# Side-chain replacements in a minibinder against ribosomal protein bL9

The target is large ribosomal subunit protein bL9 from Prochlorococcus marinus.

Target sequence: MAKRVKVVLKEDILSLGKDGDVVEVAPGYARNFLLSQQKALAVTPSVLKQVEYRLAKKAELEAAKKQEAIDFETALKTIGRFSIKKQTGEDGVLFGTVTNGDVSEAIQLATQKEIDRRNIIVPEIHETGKYKVQVKLHSEVTAEINLEVIGN

Starting binder sequence: GEEEEEEEEEEEIEEEIEETKEQLRRAAKALKMLRKRARREGKNGYPTKKMIKIFINIYKFLLKKLKKLMKKLQ

All structures and binding effects described here are computed, not measured.

1. Phe55→Leu and Ile58→Met change the binder's second helix, where Phe55 rests on the target's Thr74 and Ala75, and Ile58 fits against its Ala75, Ile79 and Thr111. Due to these replacements, the predicted interaction is severely undermined, and the starting design remains the baseline. No reliable bound arrangement emerges. Losing a broad ring and making a branched side chain more flexible could each spoil the fit, but their effects cannot be separated.

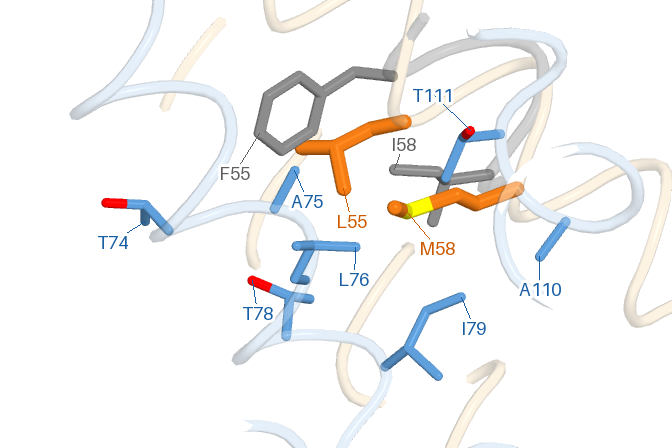
Phe55→Leu and Ile58→Met near target Thr74, Ala75, Ile79 and Thr111, with old side chains gray, new ones orange and target residues blue. Each close-up shows one of several predicted models, with close polar atoms joined by dashes; the discussion ignores those that don't recur across predictions.

2. Pro47→Phe and Lys50→Arg sit early in the second helix, where Pro47 has no consistent partner and Lys50 only grazes target Glu68. This variant is likely a better binder than the baseline, and both replacements are carried forward. Phe47 lies across the target's Leu61, Ala64, Lys65 and Glu68, while Arg50 forms a salt bridge with Glu68. The ring probably buries nonpolar surface, including the carbon stems of the charged residues, though either replacement could supply the gain.

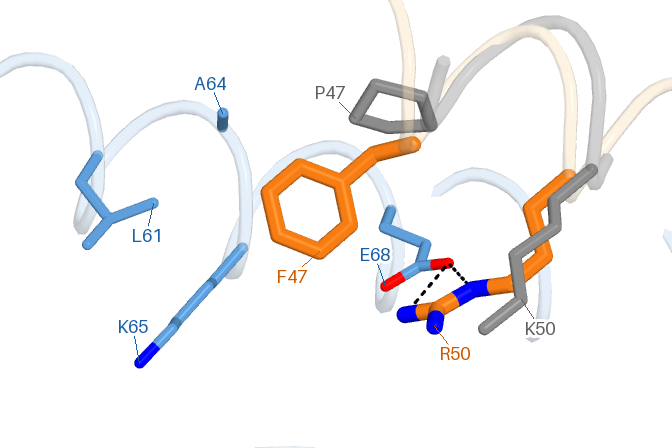
Pro47→Phe and Lys50→Arg beside target Leu61, Ala64, Lys65 and Glu68.

3. Phe47→Asn exchanges that ring for a small amide, and Ile58→Phe alters the side chain facing target Ala75, Ile79 and Thr111. Following these replacements, the binder is expected to bind far less tightly than the baseline. It cannot be placed on the target with confidence. Asparagine presumably covers little of the patch at 47, and phenylalanine may be too bulky at 58.

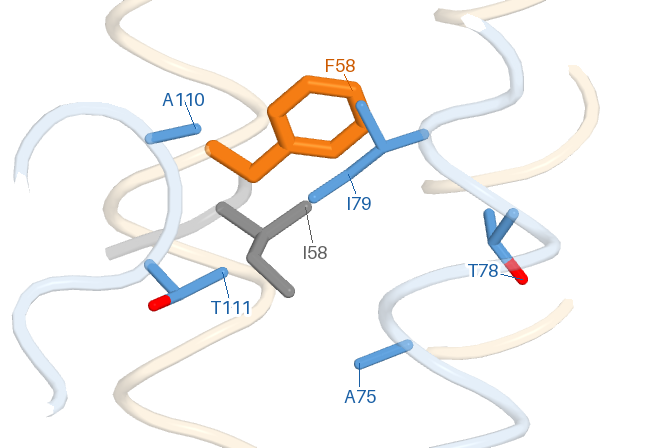
Ile58→Phe among target Ala75, Thr78, Ile79, Ala110 and Thr111.

4. The binder is altered by Phe47→Trp alone, at the ring covering target Leu61, Ala64, Lys65 and Glu68. Its predicted grip is thereby greatly loosened. Tryptophan keeps only Ala64 and Glu68, and farther along, binder Asn57 loses its packing and backbone hydrogen bond with target Thr111. Aromatic character is apparently not enough: the larger indole may sit differently and shift the helix.

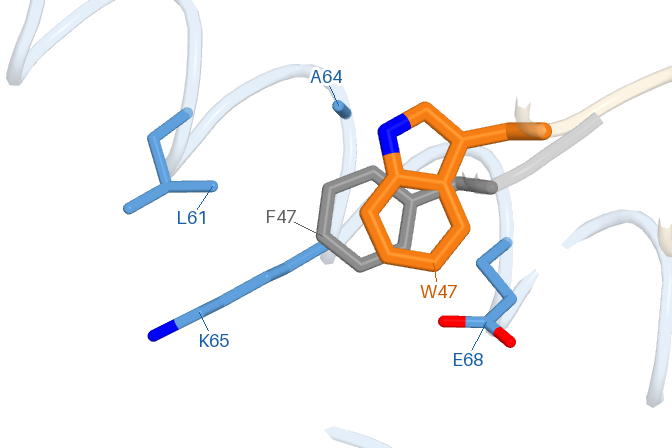
Phe47→Trp against target Leu61, Ala64, Lys65 and Glu68.

5. Phe47→Glu changes the same ring, together with Met51→Phe, whose methionine lies against target Glu68, Asp71 and Phe72. Due to this pair, the modelled interaction is much weakened. Glu47 contacts only target Glu68, putting two negative charges together, and binder Arg50 loses its bridge to that residue. Phe51 keeps the methionine's partners and adds target Lys113, and binder Arg37 meets target Gln67, but binder Ile54 leaves target Phe72 and the Asn57 hydrogen bond goes. Repulsion and lost coverage at 47 are plausible causes, with the role of Phe51 unresolved.

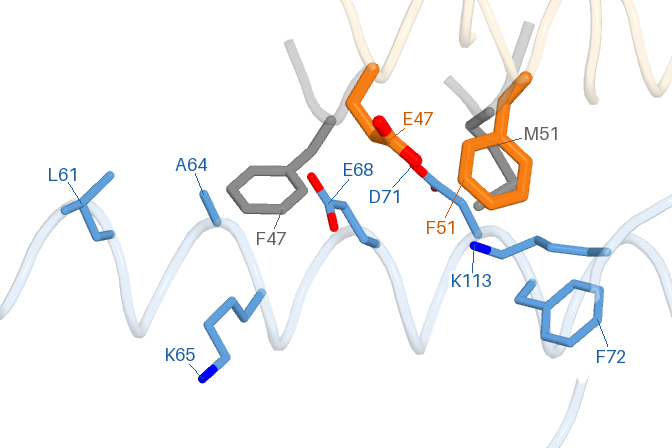
Phe47→Glu and Met51→Phe with target Leu61, Glu68, Asp71, Phe72 and Lys113.

6. Arg50→Val replaces the binder's salt-bridge partner for target Glu68. The result is likely a far poorer binder than the baseline. Valine makes no lasting contact, and binder Asn57 again lets go of target Thr111. Since Phe47 is still present, position 50 appears to matter in its own right, probably through arginine's reach and positive charge.

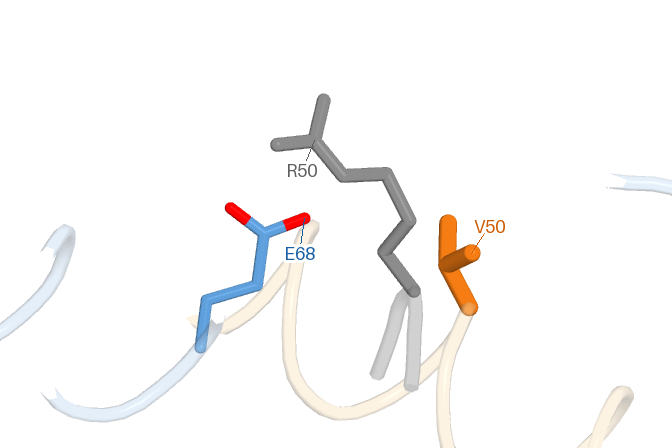
Arg50→Val opposite target Glu68.

7. Glu16→Asn is in the binder's first helix, at a residue that only brushes target Arg81 in the current baseline. Following this replacement, the binder is predicted to bind about as tightly as before, and the baseline stands. Asparagine's contact with Arg81 is equally marginal, suggesting that the negative charge contributes little here.

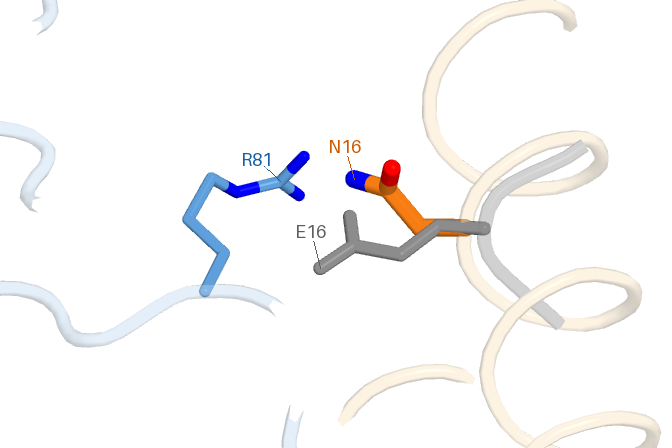
Glu16→Asn near target Arg81.

8. The first helix is altered by Glu19→Tyr and Arg37→His. Glu19 scarcely reaches target Arg81, whereas Arg37 forms a salt bridge with target Asp71. The computed grip is loosened drastically. With no dependable placement of the binder, there are no new contacts to read. Histidine is shorter than arginine and mostly neutral, so loss of the bridge is a reasonable suspicion, though tyrosine may contribute.

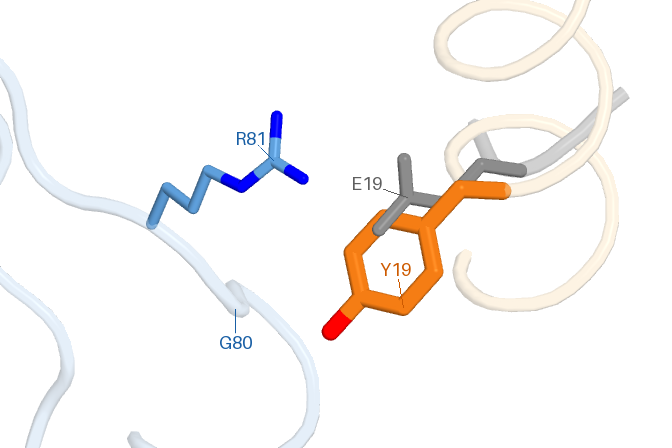
Glu19→Tyr near target Gly80 and Arg81.

9. Arg37→Leu changes only the binder residue that pairs with target Asp71. Due to this replacement, the predicted interaction is badly undermined. Again, no convincing complex forms. Leucine suits a helix well but cannot pair with a carboxylate, so this isolated change points to the Arg37 bridge as an anchor for the first helix.

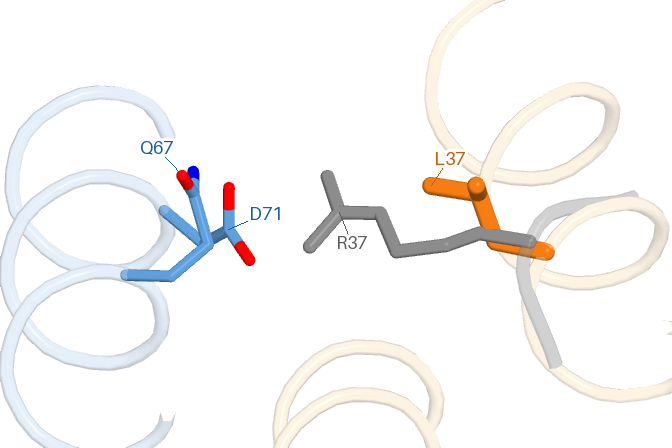
Arg37→Leu, overlaid on the baseline's pose, with target Gln67 and Asp71.

10. Glu19→Asp shortens the binder side chain at the fringe of target Arg81, and Arg37→Glu reverses the charge facing target Asp71. Together they likely make a much poorer binder than the baseline. Its position on the target is uncertain. Glutamate could repel Asp71, but uncharged leucine also fares badly, so losing arginine may be explanation enough.

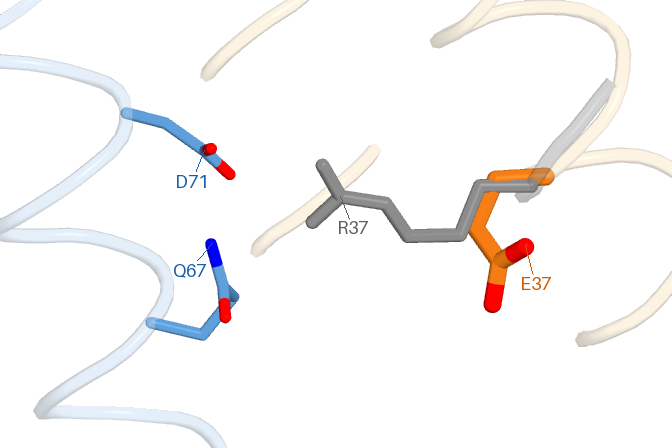
Arg37→Glu, superimposed on the baseline's pose, beside target Gln67 and Asp71.

11. Lys65→Arg lies late in the binder's second helix, where the lysine has no stable contact with the target. Following this replacement, the binder is expected to bind more tightly, and it becomes the baseline. Arg65 hydrogen-bonds to the backbone of target Ile79 and Arg81, where a helix gives way to a loop. The charge is unchanged, so the gain probably comes from the reach and multiple donors of the guanidinium group, despite the positive Arg81 side chain nearby.

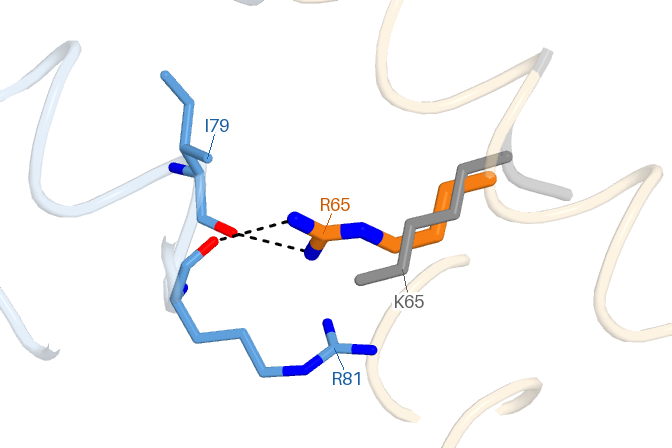
Lys65→Arg beside target Ile79 and Arg81.

12. The binder is altered by Leu34→Val in the first helix and Phe61→Val in the second. Leu34 just skims target Asp71, while Phe61 covers target Leu109 and Ala110. The modelled grip is loosened. Val34 remains marginal, Val61 reaches only Ala110, and binder Asn57 loses its hydrogen bond to target Thr111. Reduced coverage at 61 may matter, as may valine's modest helix propensity at either site.

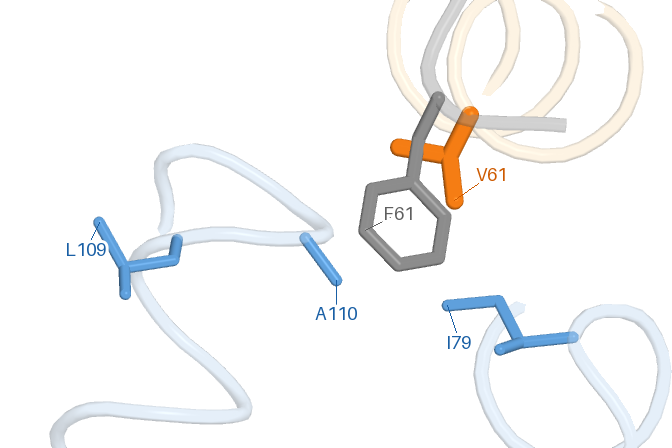
Phe61→Val with target Ile79, Leu109 and Ala110.

13. Ala28→Leu in the first helix and Asn44→Lys in the connecting loop replace binder residues with no regular target partner. With these replacements, the predicted interaction is essentially undisturbed, and neither is kept. Leu28 stays out of contact, while Lys44 forms a salt bridge with target Glu60. A pair made from a flexible loop may gain too little to repay the cost of ordering and desolvating it.

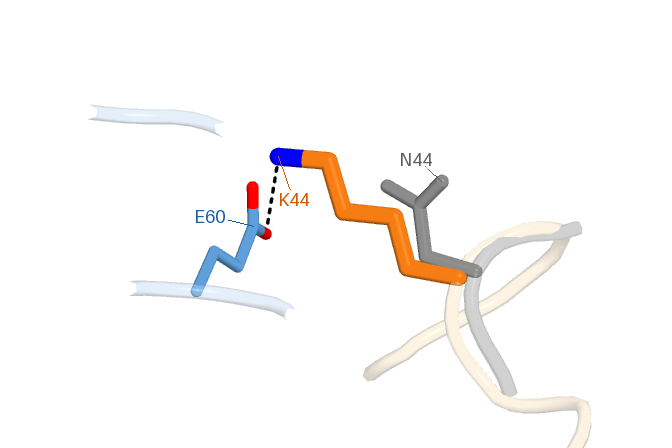
Asn44→Lys opposite target Glu60.

14. Asn44→Lys, at the same unengaged loop position, now accompanies Glu16→Gln; in this baseline, binder Glu16 has a salt bridge with target Arg81. The variant is likely on par with the baseline, which is retained. Lys44 again pairs with target Glu60, and Gln16 disengages. One bridge could offset the other, but variants 7 and 13 suggest that neither is worth much.

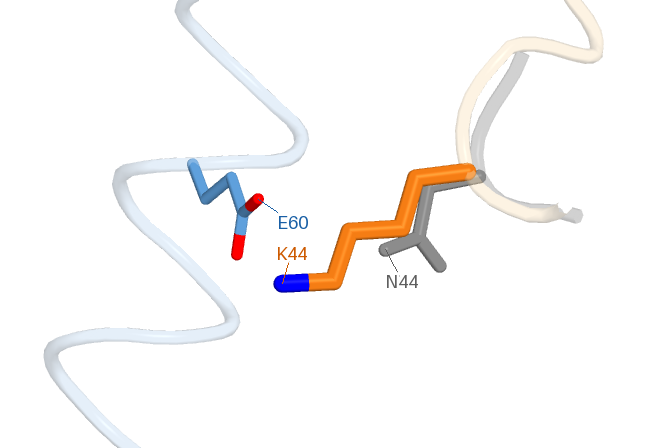
Asn44→Lys and target Glu60 in variant 14.

15. Ile54→Leu moves the branch point of a second-helix side chain nestled against target Phe72 and Lys113. Following this replacement, predicted binding is about as tight as before, and isoleucine stays. Leucine keeps both partners and adds target Thr111, while binder Arg65 gains packing against target Arg81. Either isomer seems to fit. Binder Asn57 loses its hydrogen bond here too, so that loss need not signal a poorer design.

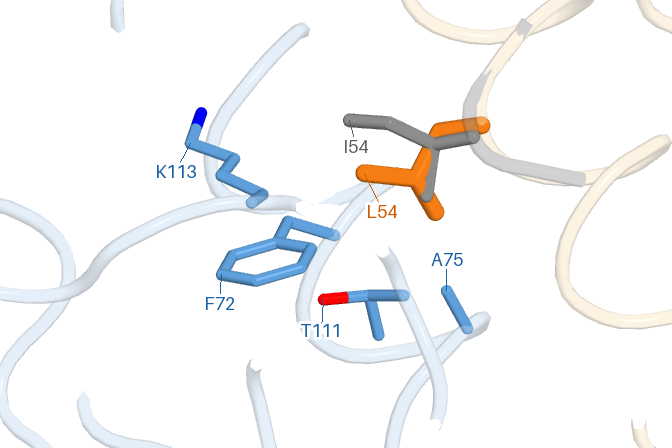
Ile54→Leu among target Phe72, Ala75, Thr111 and Lys113.

16. The binder is altered by Ile58→Thr, facing target Ala75, Ile79 and Thr111, and Phe61→His, facing target Leu109 and Ala110. Its computed grip stays about as it was, and the baseline is unchanged. Thr58 retains only Ile79 and His61 only Ala110, while binder Phe55 gains contact with target Asp71. The thinner packing does not explain this tolerance. Shape may help, since threonine preserves isoleucine's branching and histidine preserves a flat ring.

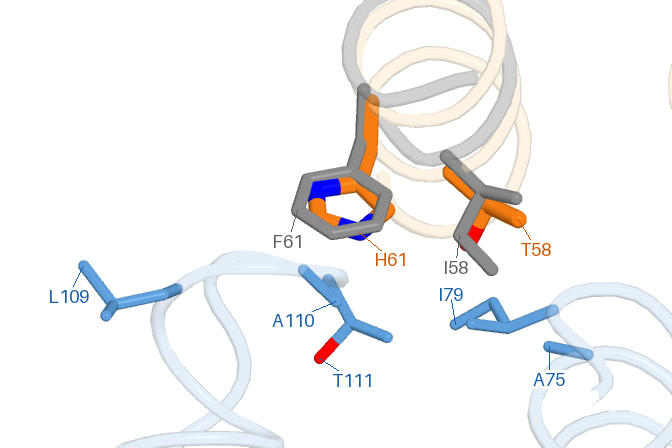
Ile58→Thr and Phe61→His with target Ala75, Ile79, Leu109, Ala110 and Thr111.

17. Phe61→Ile replaces the ring on target Leu109 and Ala110, and Leu62→Tyr replaces its neighbor, which lightly touches target Thr78 and Ile79. Due to the pair, the predicted interaction is sharply undermined. Ile61 hardly reaches Ala110. Tyr62 lies against Ile79 and hydrogen-bonds to its backbone, to which binder Gln23 also bonds. Meanwhile, target Thr111 loses its Asn57 hydrogen bond and Ile58 packing, and the binder's Glu16 bridge opens. The binder may tilt toward Ile79 at the expense of the adjacent target helix, though neither replacement can be singled out.

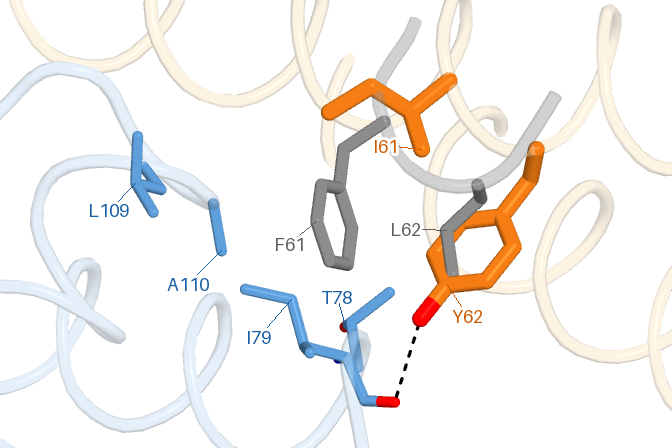
Phe61→Ile and Leu62→Tyr near target Thr78, Ile79, Leu109 and Ala110.

18. Glu18→Val changes a first-helix residue that makes no sustained contact with the target. This binder is likely level with the baseline, and the replacement is not kept. Valine finds no partner either, as expected of a position outside the interface.

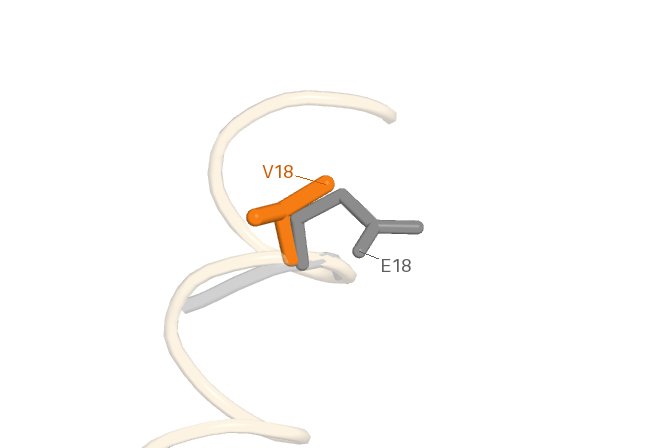
Glu18→Val, with no target residue close enough to be drawn.

The best design overall is variant 11, which carries Pro47→Phe, Lys50→Arg and Lys65→Arg. It is predicted to bind far better than the starting design, with a confidently modelled interface.

Final binder sequence: GEEEEEEEEEEEIEEEIEETKEQLRRAAKALKMLRKRARREGKNGYFTKRMIKIFINIYKFLLKRLKKLMKKLQ

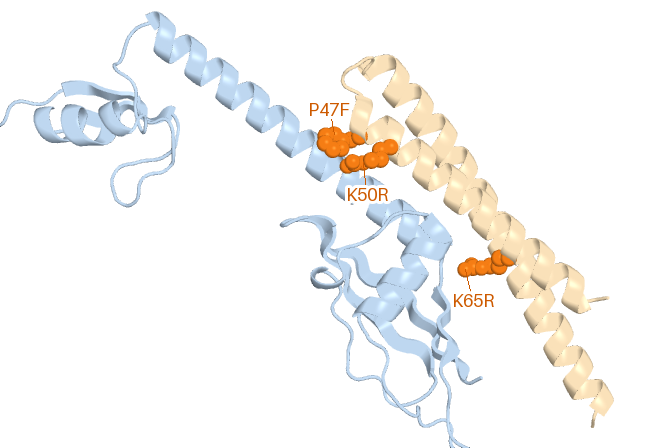
The whole final complex, with the target pale blue, the binder pale orange and the side chains that differ from the start as orange spheres.

The predictions favor a binder that lays a nonpolar stripe along the target helix running from Leu61 to Ile79 and onto the neighboring Leu109 to Lys113 segment. Binder Phe47, Met51, Ile54, Phe55, Ile58 and Phe61 supply that stripe, with Asn57 bonding to the backbone of target Thr111 alongside. Position 47 does best with phenylalanine, 54 accepts isoleucine or leucine, and 58 and 61 tolerate a polar pair of similar shape. Around the stripe, the predictions favor arginine at 37 for target Asp71, at 50 for target Glu68, and at 65 for the backbone of target Ile79 and Arg81. Salt bridges from binder positions 16 and 44 appear to add little.

They most clearly disfavor tryptophan at 47 and giving up the arginine at 37 or 50. On the weaker evidence of paired replacements, they also disfavor a small polar or acidic residue at 47, leucine at 55, methionine or phenylalanine at 58, valine or isoleucine at 61, and tyrosine at 62.